Designing an antibody against glycine cleavage system H protein

This site on the glycine cleavage system H protein of Acinetobacter baumannii mixes carboxylates with valines and a tyrosine. Covering nonpolar surface is favorable, but stripping water from the neighboring acids is costly.

Target sequence: MNHPSELKYARTHEWVKIEGDLVITGITDHAQDELGDLVYVETPEVGSQVTAGEQAGVVESVKTASDIHAPVSGTVVEVNTDLEDDPDFVNEDPYGKGWIYKIKPDNIADVEKLLTNAEYEAGL

Starting antibody Fv: VH: EVTLKESGPALVKPTQTLTLTCTFSGFDESFNDIRAGWIRQPPGKALEWLANIYWGDGKKYNPSLKNRLTISKDTSKNQVVLTMTNMDPVDTATYYCARRNILYFDVWGQGTMVTVSS VL: DIQMTQSPSSLSASVGDRVTITCLASEDVKDGVAWYQQKPGKAPKLLIYAADTLQSGVPSRFSGSGSGTDYTLTISSLQPEDFATYYCQQSRYKPFTFGGGTKVEIK

In silico complex, binder last:
Amino acid sequence: MNHPSELKYARTHEWVKIEGDLVITGITDHAQDELGDLVYVETPEVGSQVTAGEQAGVVESVKTASDIHAPVSGTVVEVNTDLEDDPDFVNEDPYGKGWIYKIKPDNIADVEKLLTNAEYEAGL
Amino acid sequence: EVTLKESGPALVKPTQTLTLTCTFSGFDESFNDIRAGWIRQPPGKALEWLANIYWGDGKKYNPSLKNRLTISKDTSKNQVVLTMTNMDPVDTATYYCARRNILYFDVWGQGTMVTVSS
Amino acid sequence: DIQMTQSPSSLSASVGDRVTITCLASEDVKDGVAWYQQKPGKAPKLLIYAADTLQSGVPSRFSGSGSGTDYTLTISSLQPEDFATYYCQQSRYKPFTFGGGTKVEIK
Repeated sequence: MNHPSELKYARTHEWVKIEGDLVITGITDHAQDELGDLVYVETPEVGSQVTAGEQAGVVESVKTASDIHAPVSGTVVEVNTDLEDDPDFVNEDPYGKGWIYKIKPDNIADVEKLLTNAEYEAGL
Repeated sequence: EVTLKESGPALVKPTQTLTLTCTFSGFDESFNDIRAGWIRQPPGKALEWLANIYWGDGKKYNPSLKNRLTISKDTSKNQVVLTMTNMDPVDTATYYCARRNILYFDVWGQGTMVTVSS
Repeated sequence: DIQMTQSPSSLSASVGDRVTITCLASEDVKDGVAWYQQKPGKAPKLLIYAADTLQSGVPSRFSGSGSGTDYTLTISSLQPEDFATYYCQQSRYKPFTFGGGTKVEIK
């Protein structure tokens, strides 16, 4: 399992990358491996508000579904539309092409409250 | 057990707007967590997917009908609502609501006949 | 749009016969296939999901198979109550298209 040290993590298996004043988020390598090949990714709507720890989307394989939770509160500013046609990017490249959506956080300092990779891996 | 019931049969004139409701009963979860869709079937023809609504107001539409469809939830009445504008005689069909479980529709309403004619 | 070409469009068979219905997807749908049974005047009923998984409460004479673009519903021993039209549906790519249906008539 690959959990980069430069990212932050939620216990619910979301990763966070800071890019300027935005948060980029997706599901971890552990989460995509547990789900298997994805066939559907439901993102939040651009312009909507998300709340930390609450459902913001869904990932689905042919037999299971899992909720995606927002890692921080904020406004959704971009979604990865490539996942409409190729949800496999989440399996193949969870931290790159498999990014799911971007948040303008209410408070960027909330990212510091998330788990390090070591803390995330210890809870697996 | 979960049951779904569409609003009663409708006779609609061309160009009018159709509004259908689907009332859910017998469910255990919060109604906001219900996932549902609408499917229609013209007489003697195959099924056609129209729209899905997901948790929290996530929505997907059949691209060929996107400009004419609106799907929503009315949590005060435990209803999923479909609105379809600019009805035409080719839209004459039985309209079903169905609960979505994972990627599939596991519980269906009985269907409601919509006839579009002058 | 992904086309689901279902064959045959109709068939007649005797009680006890093995019946095979096929669905050909125009693109790989990665096992995102369901099969529904619809009796006259009734709503569809889910039989099989994820290409091969039997829905709870469905008799074991029904089975699904296939992968990629080629999917099959099999009824191992046709019963009188299996008179119906059967539809496949792909749920991998929007719009979630149905096959044209296979009407099964009991001789």

All structures and binding outcomes here come from computation, not measurement. Numbering is sequential along each chain, and antibody residues are marked heavy or light. Each step edits the reference, the best design so far. Initially that is the starting Fv, which has no reliable placement on the target.

Step 1 is light Lys30His + Gly32Tyr in CDR-L1, where the original contacts are unknown. With both in place, the binder appears to match the reference's poor predicted binding. The added rings yield no dependable pose and are dropped.

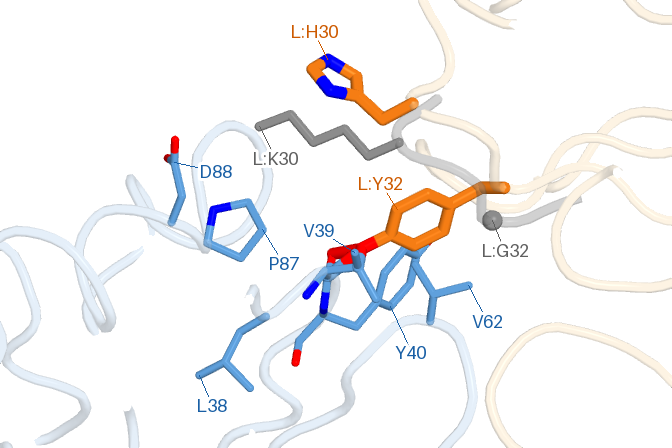
Light Lys30His + Gly32Tyr near target Val39, Tyr40 and Asp88, with old side chains gray, new ones orange and target residues blue. Here and below, any dashes link polar atoms that lie close in one sampled model; the text follows the consensus of the predictions, so the two can differ.

Step 2 is heavy Gly58Arg, replacing a CDR-H2 glycine with no known partner. For predicted binding, this puts the binder on par with the reference. Extra positive charge here does not settle it on the acidic surface, and glycine stays.

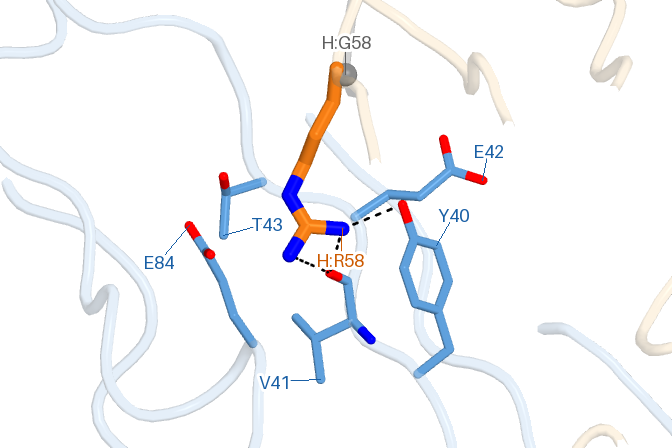
Heavy Gly58Arg near target Tyr40, Glu42 and Glu84, with the old binder overlaid on the new pose.

Step 3 is light Arg92Glu, reversing a CDR-L3 charge whose contacts are unresolved. Predicted affinity holds steady. Placement remains uncertain, so the reference stands.

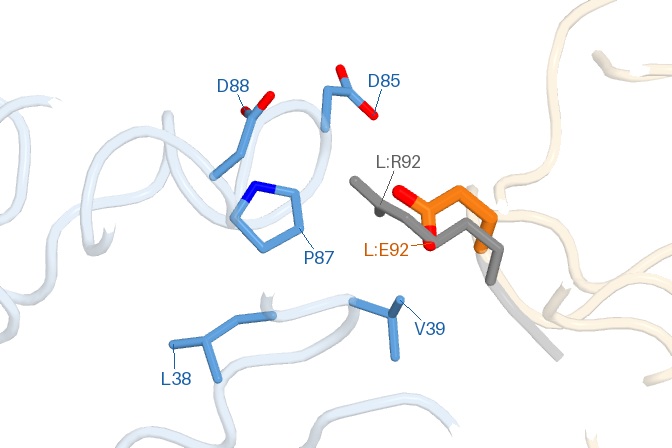
Light Arg92Glu near target Leu38, Asp85 and Asp88.

Step 4 is heavy Leu103Val + light Ala50Glu + light Asp52Ser, at CDR-H3 and CDR-L2 positions without assigned partners. Modelled target engagement is comparable to the reference. Shortening the leucine and relocating an acid define no interface, and the edits are discarded.

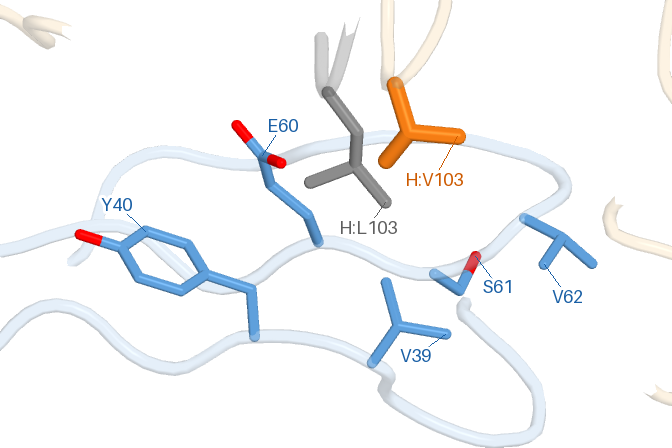
Heavy Leu103Val near target Val39, Glu60 and Val62.

Step 5 is heavy Asn101Asp + light Thr53Asn, in the same unplaced loops. The binder is predicted to match the reference. These polar swaps leave the pose in doubt, and neither is kept.

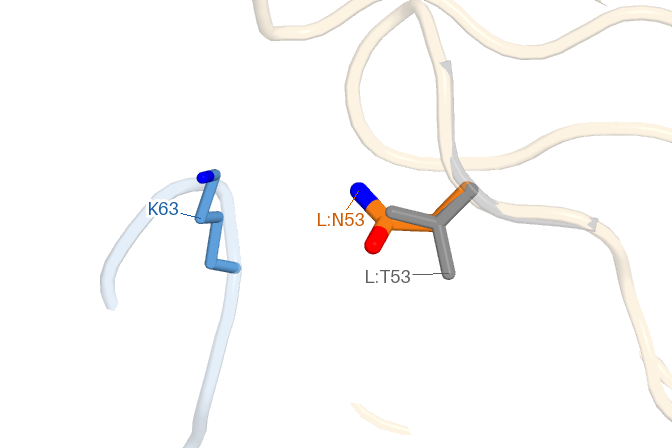
Light Thr53Asn near target Lys63, with the old binder overlaid on the new pose.

Step 6 is heavy Arg35Val + Trp55Leu + Lys60Asn, removing two positive charges and an indole of unknown role from CDR-H1 and CDR-H2. Expected binding is on par with the reference, which stays. No credible contacts emerge.

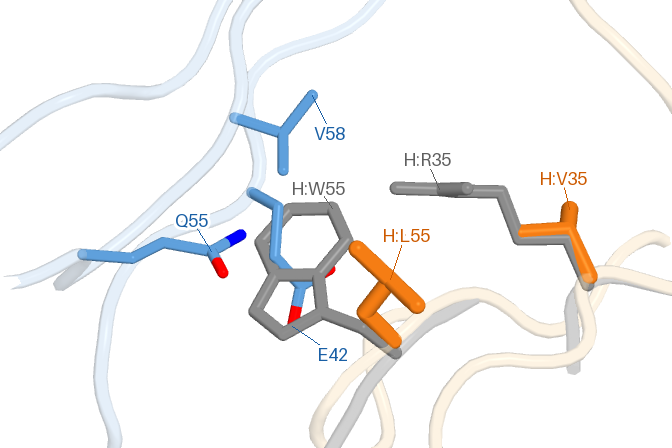
Heavy Arg35Val + Trp55Leu near target Glu42, Gln55 and Val58, with the old binder superimposed.

Step 7 is heavy Trp55Ser + heavy Leu103Gly + light Asp31Phe, again without known starting contacts. Computed affinity stays low. Shifting nonpolar bulk from the heavy chain to the light gives no firm pose and is not adopted.

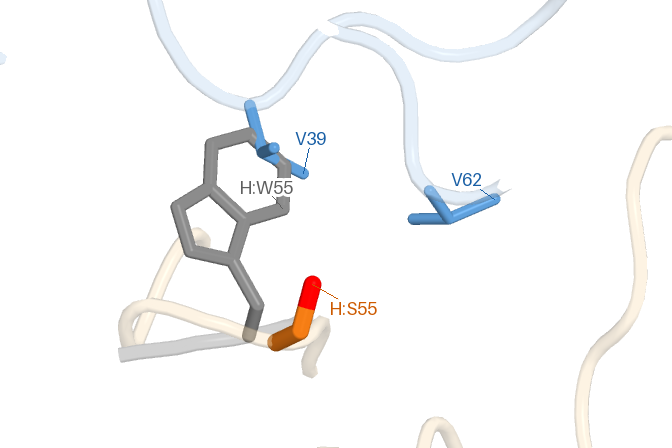
Heavy Trp55Ser near target Val39 and Val62, with the old binder superimposed.

Step 8 is heavy Arg100His + light Asp31Met, replacing charged CDR-H3 and CDR-L1 residues with undetermined partners. Predicted engagement is as poor as before. The binder remains unplaced and the reference unchanged.

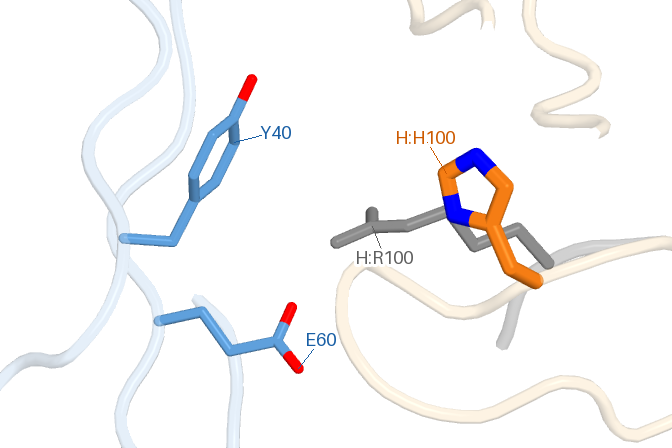
Heavy Arg100His near target Tyr40 and Glu60.

Step 9 is heavy Trp55Lys + light Arg92Met, neither with established contacts. In the model, the binder appears to match the reference. Moving a positive charge from CDR-L3 to CDR-H2 resolves no pose, and both edits are dropped.

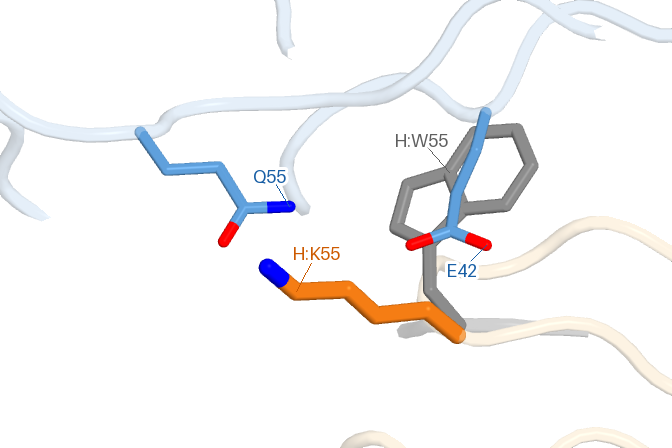
Heavy Trp55Lys near target Glu42 and Gln55, with the old binder superimposed.

Step 10 is heavy Arg35Thr + light Lys30Tyr + light Gly32Asp, in each chain's first CDR, where partners are unknown. Predicted binding is level with the reference. This more negative variant has no trustworthy placement either and is set aside.

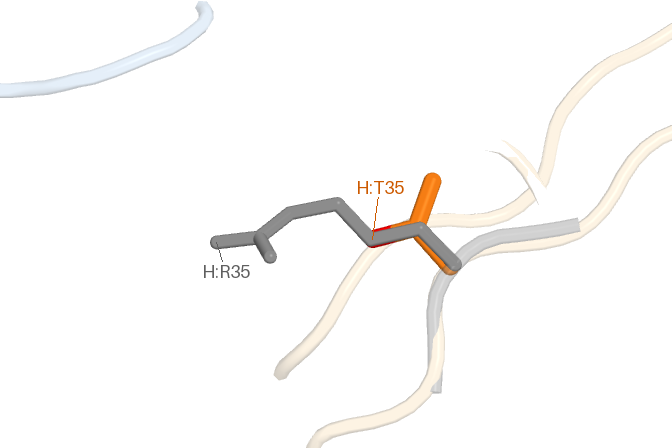
Heavy Arg35Thr, with the old binder superimposed and no target residue close enough to draw.

Step 11 is heavy Trp55Ser + light Arg92Gly, cutting back two large side chains with unresolved contacts. Expected affinity holds steady. There is no reliable interface to interpret, and the reference stays.

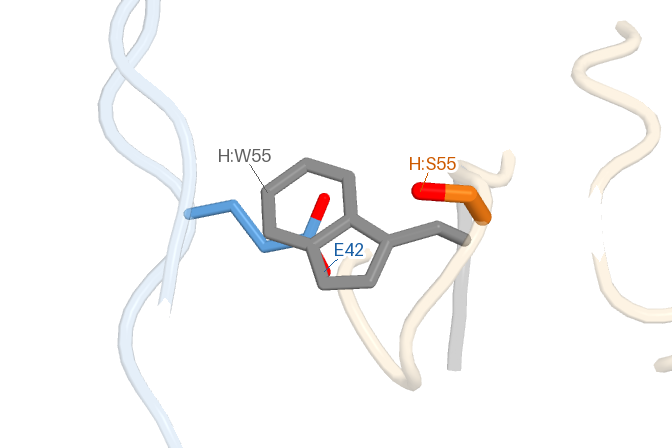
Heavy Trp55Ser near target Glu42, with the old binder superimposed.

Step 12 is heavy Lys60Met, replacing a CDR-H2 lysine with no known partner. Predicted engagement improves, and this becomes the reference. A defined pose appears, with heavy Met60 resting against Tyr40 on a target strand. Methionine keeps much of lysine's reach without its charge, which probably suits an aromatic neighbor. Asparagine also removes the charge in step 6 without benefit, hinting that nonpolar length matters, though the accompanying edits cloud that comparison.

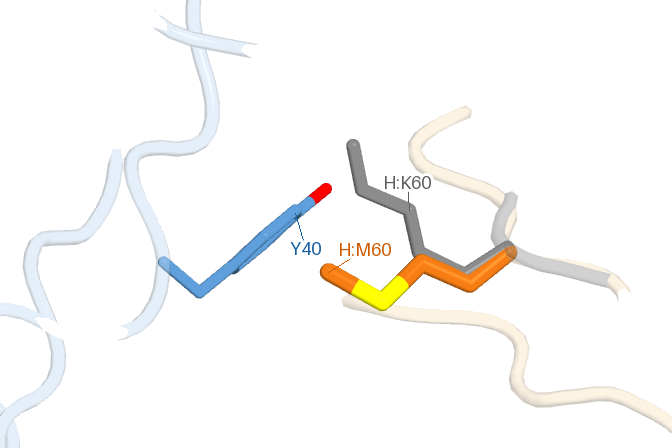
Heavy Lys60Met beside target Tyr40, with the old binder superimposed.

Step 13 is heavy Ile102His + light Lys30Tyr. The CDR-H3 isoleucine lies against target Lys63 and Thr64, while the CDR-L1 lysine forms a salt bridge with target Asp37. With both edits in place, the binder is predicted to underperform the reference slightly, so neither is kept.

Heavy His102 contacts target Glu60 and Val62 through Ala65, and hydrogen bonds to the backbone of target Ser61 and Thr64. Light Tyr30 only grazes target Val62. Elsewhere, heavy Arg35 switches its salt bridge from target Glu60 to Glu42, heavy Trp55 leaves target Val58, and heavy Gly58 loses its backbone hydrogen bond to target Glu42. These losses and the missing bridge to target Asp37 may outweigh the new contacts, but neither edit is isolated.

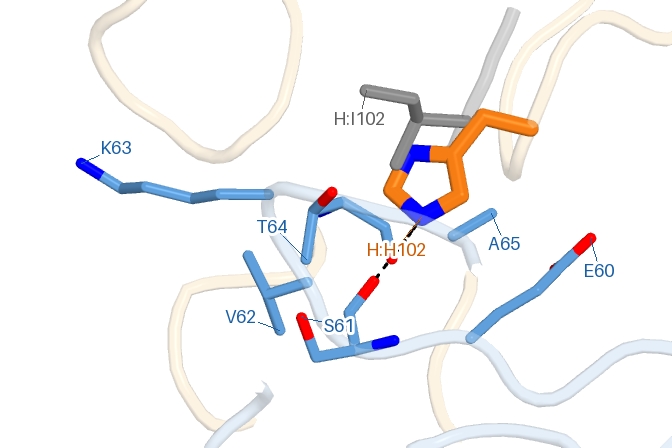
Heavy Ile102His beside target Glu60 through Ala65.

Step 14 is heavy Tyr54Phe + heavy Ile102Asn + light Arg92Lys. The CDR-H2 tyrosine touches target Tyr40 and Glu60, and the isoleucine touches target Lys63 and Thr64. The arginine lies against target Val39 and pairs with target Asp88. In predicted binding, the edits make the binder superior to the reference, and all three carry forward.

Light Lys92 keeps the salt bridge, contacts target Asp37 and Val62, and hydrogen bonds to the backbone of target Leu38. Heavy Phe54 retains only target Tyr40, heavy Asn102 has no persistent partner, and light Lys30 loses its salt bridge. Lysine's compact charged tip may fit beside the target loop better than arginine's broad one, although the gain belongs to the set.

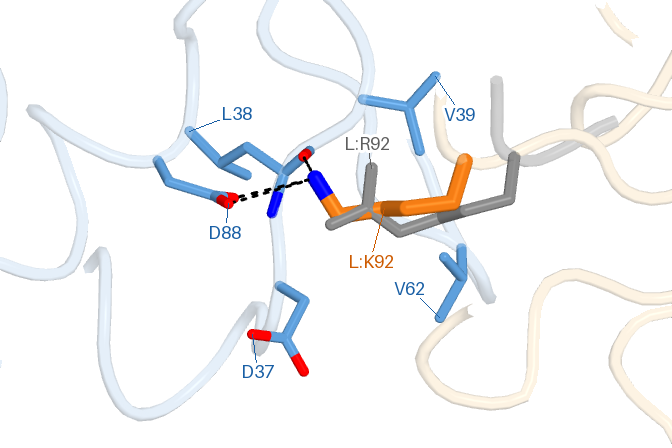
Light Arg92Lys among target Asp37, Leu38, Val39, Val62 and Asp88.

Step 15 is heavy Met60Val + light Lys30Asn. The methionine sits against target Tyr40 and the lysine against target Asp37. Under these edits, predicted affinity goes down sharply, and the reference stands. The binder can no longer be placed reliably. Short, branched valine may fail to reach the tyrosine ring, consistent with step 12, but losing a positive charge beside target Asp37 could also contribute.

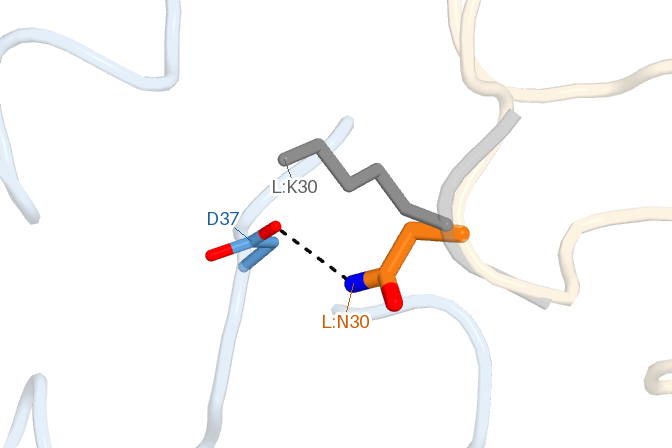
Light Lys30Asn near target Asp37.

Step 16 is heavy Gly56Leu + Asp57Asn, at CDR-H2 positions that both only brush target Glu42. Modelled engagement improves, making this the reference.

Heavy Leu56 makes a backbone hydrogen bond to target Glu42 and nestles against that residue and target Gly57. Heavy Asn57 remains marginal. Heavy Trp55 trades target Gln55 and Ala56 for Tyr40, Glu60 and Ala65, while heavy Arg35 loses its bridge to target Glu60. Leucine plausibly fills space over the strands, and asparagine may ease repulsion near target Glu42. Their contributions cannot be separated.

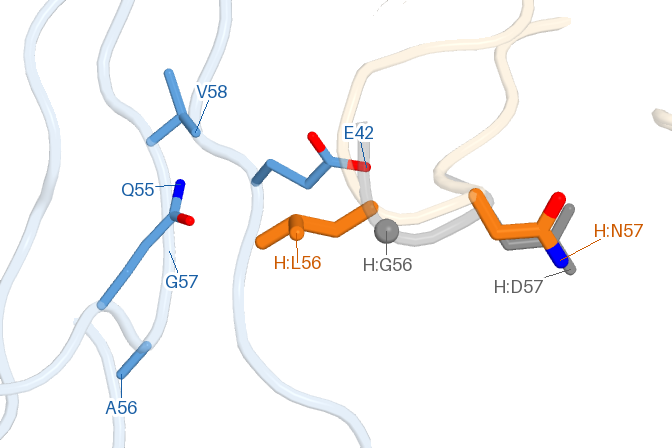
Heavy Gly56Leu + Asp57Asn near target Glu42 and Gln55 through Val58.

Step 17 is heavy Phe54Glu + Leu56Tyr. The phenylalanine rests on target Tyr40, and the leucine on target Glu42 and Gly57. With these edits, the binder is predicted to underperform the reference, and both are dropped.

Heavy Tyr56 preserves leucine's contacts and adds a hydrogen bond to target Gln55. Heavy Glu54 still touches target Tyr40 but brings a negative charge close to target Glu60. That target acid loses heavy Trp55, though it gains a salt bridge from heavy Arg35 and a backbone hydrogen bond from heavy Leu103. Repulsion between the acids is a likely cause of the decline, but a cost from the bulkier tyrosine cannot be excluded.

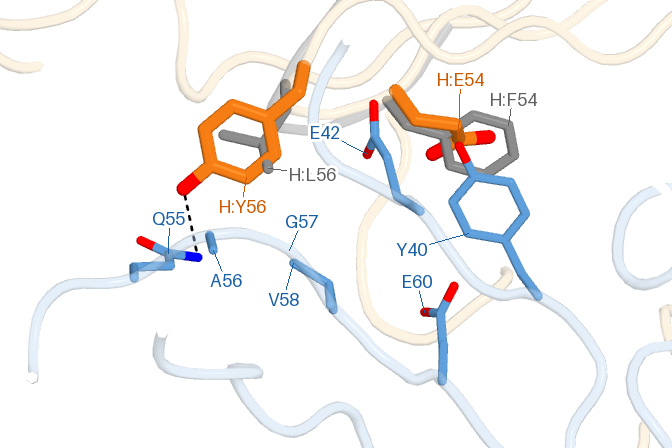
Heavy Phe54Glu + Leu56Tyr near target Tyr40, Glu42, Gln55 and Glu60.

The best design is that of step 16, carrying heavy Tyr54Phe + Gly56Leu + Asp57Asn + Lys60Met + Ile102Asn and light Arg92Lys. Its predicted binding is far better than the start's, with moderate confidence in the interface.

Final sequence: VH: EVTLKESGPALVKPTQTLTLTCTFSGFDESFNDIRAGWIRQPPGKALEWLANIFWLNGKMYNPSLKNRLTISKDTSKNQVVLTMTNMDPVDTATYYCARRNNLYFDVWGQGTMVTVSS VL: DIQMTQSPSSLSASVGDRVTITCLASEDVKDGVAWYQQKPGKAPKLLIYAADTLQSGVPSRFSGSGSGTDYTLTISSLQPEDFATYYCQQSKYKPFTFGGGTKVEIK

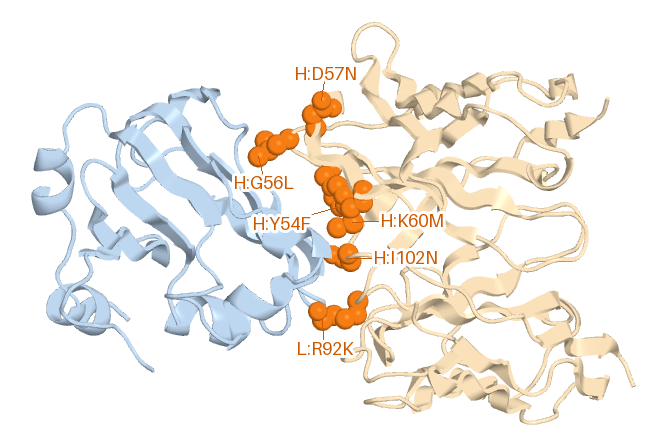
The final complex, with the target pale blue, the binder pale orange and side chains that differ from the start as orange spheres.

The predictions favor nonpolar cover over the target's strands. Heavy Phe54, Trp55 and Met60 gather around target Tyr40, with the long, uncharged methionine the only gain traced to a single edit. Heavy Leu56 covers target Gly57, heavy Leu103 meets target Val39 and Val62, and the backbone of heavy Trp55, Leu56 and Gly58 hydrogen bonds to target Glu42.

For the other acids, the favored design supplies positive or polar partners: heavy Arg100 for target Glu60, light Lys92 and Tyr93 for target Asp88, light Lys94 for target Asp85, and light Lys30 beside target Asp37. On the evidence of combined edits, the predictions disfavor an acid at heavy position 54, a short side chain at heavy position 60, and replacing light Lys30. Extra hydrogen bonds do not ensure better predicted binding when charges become less well matched.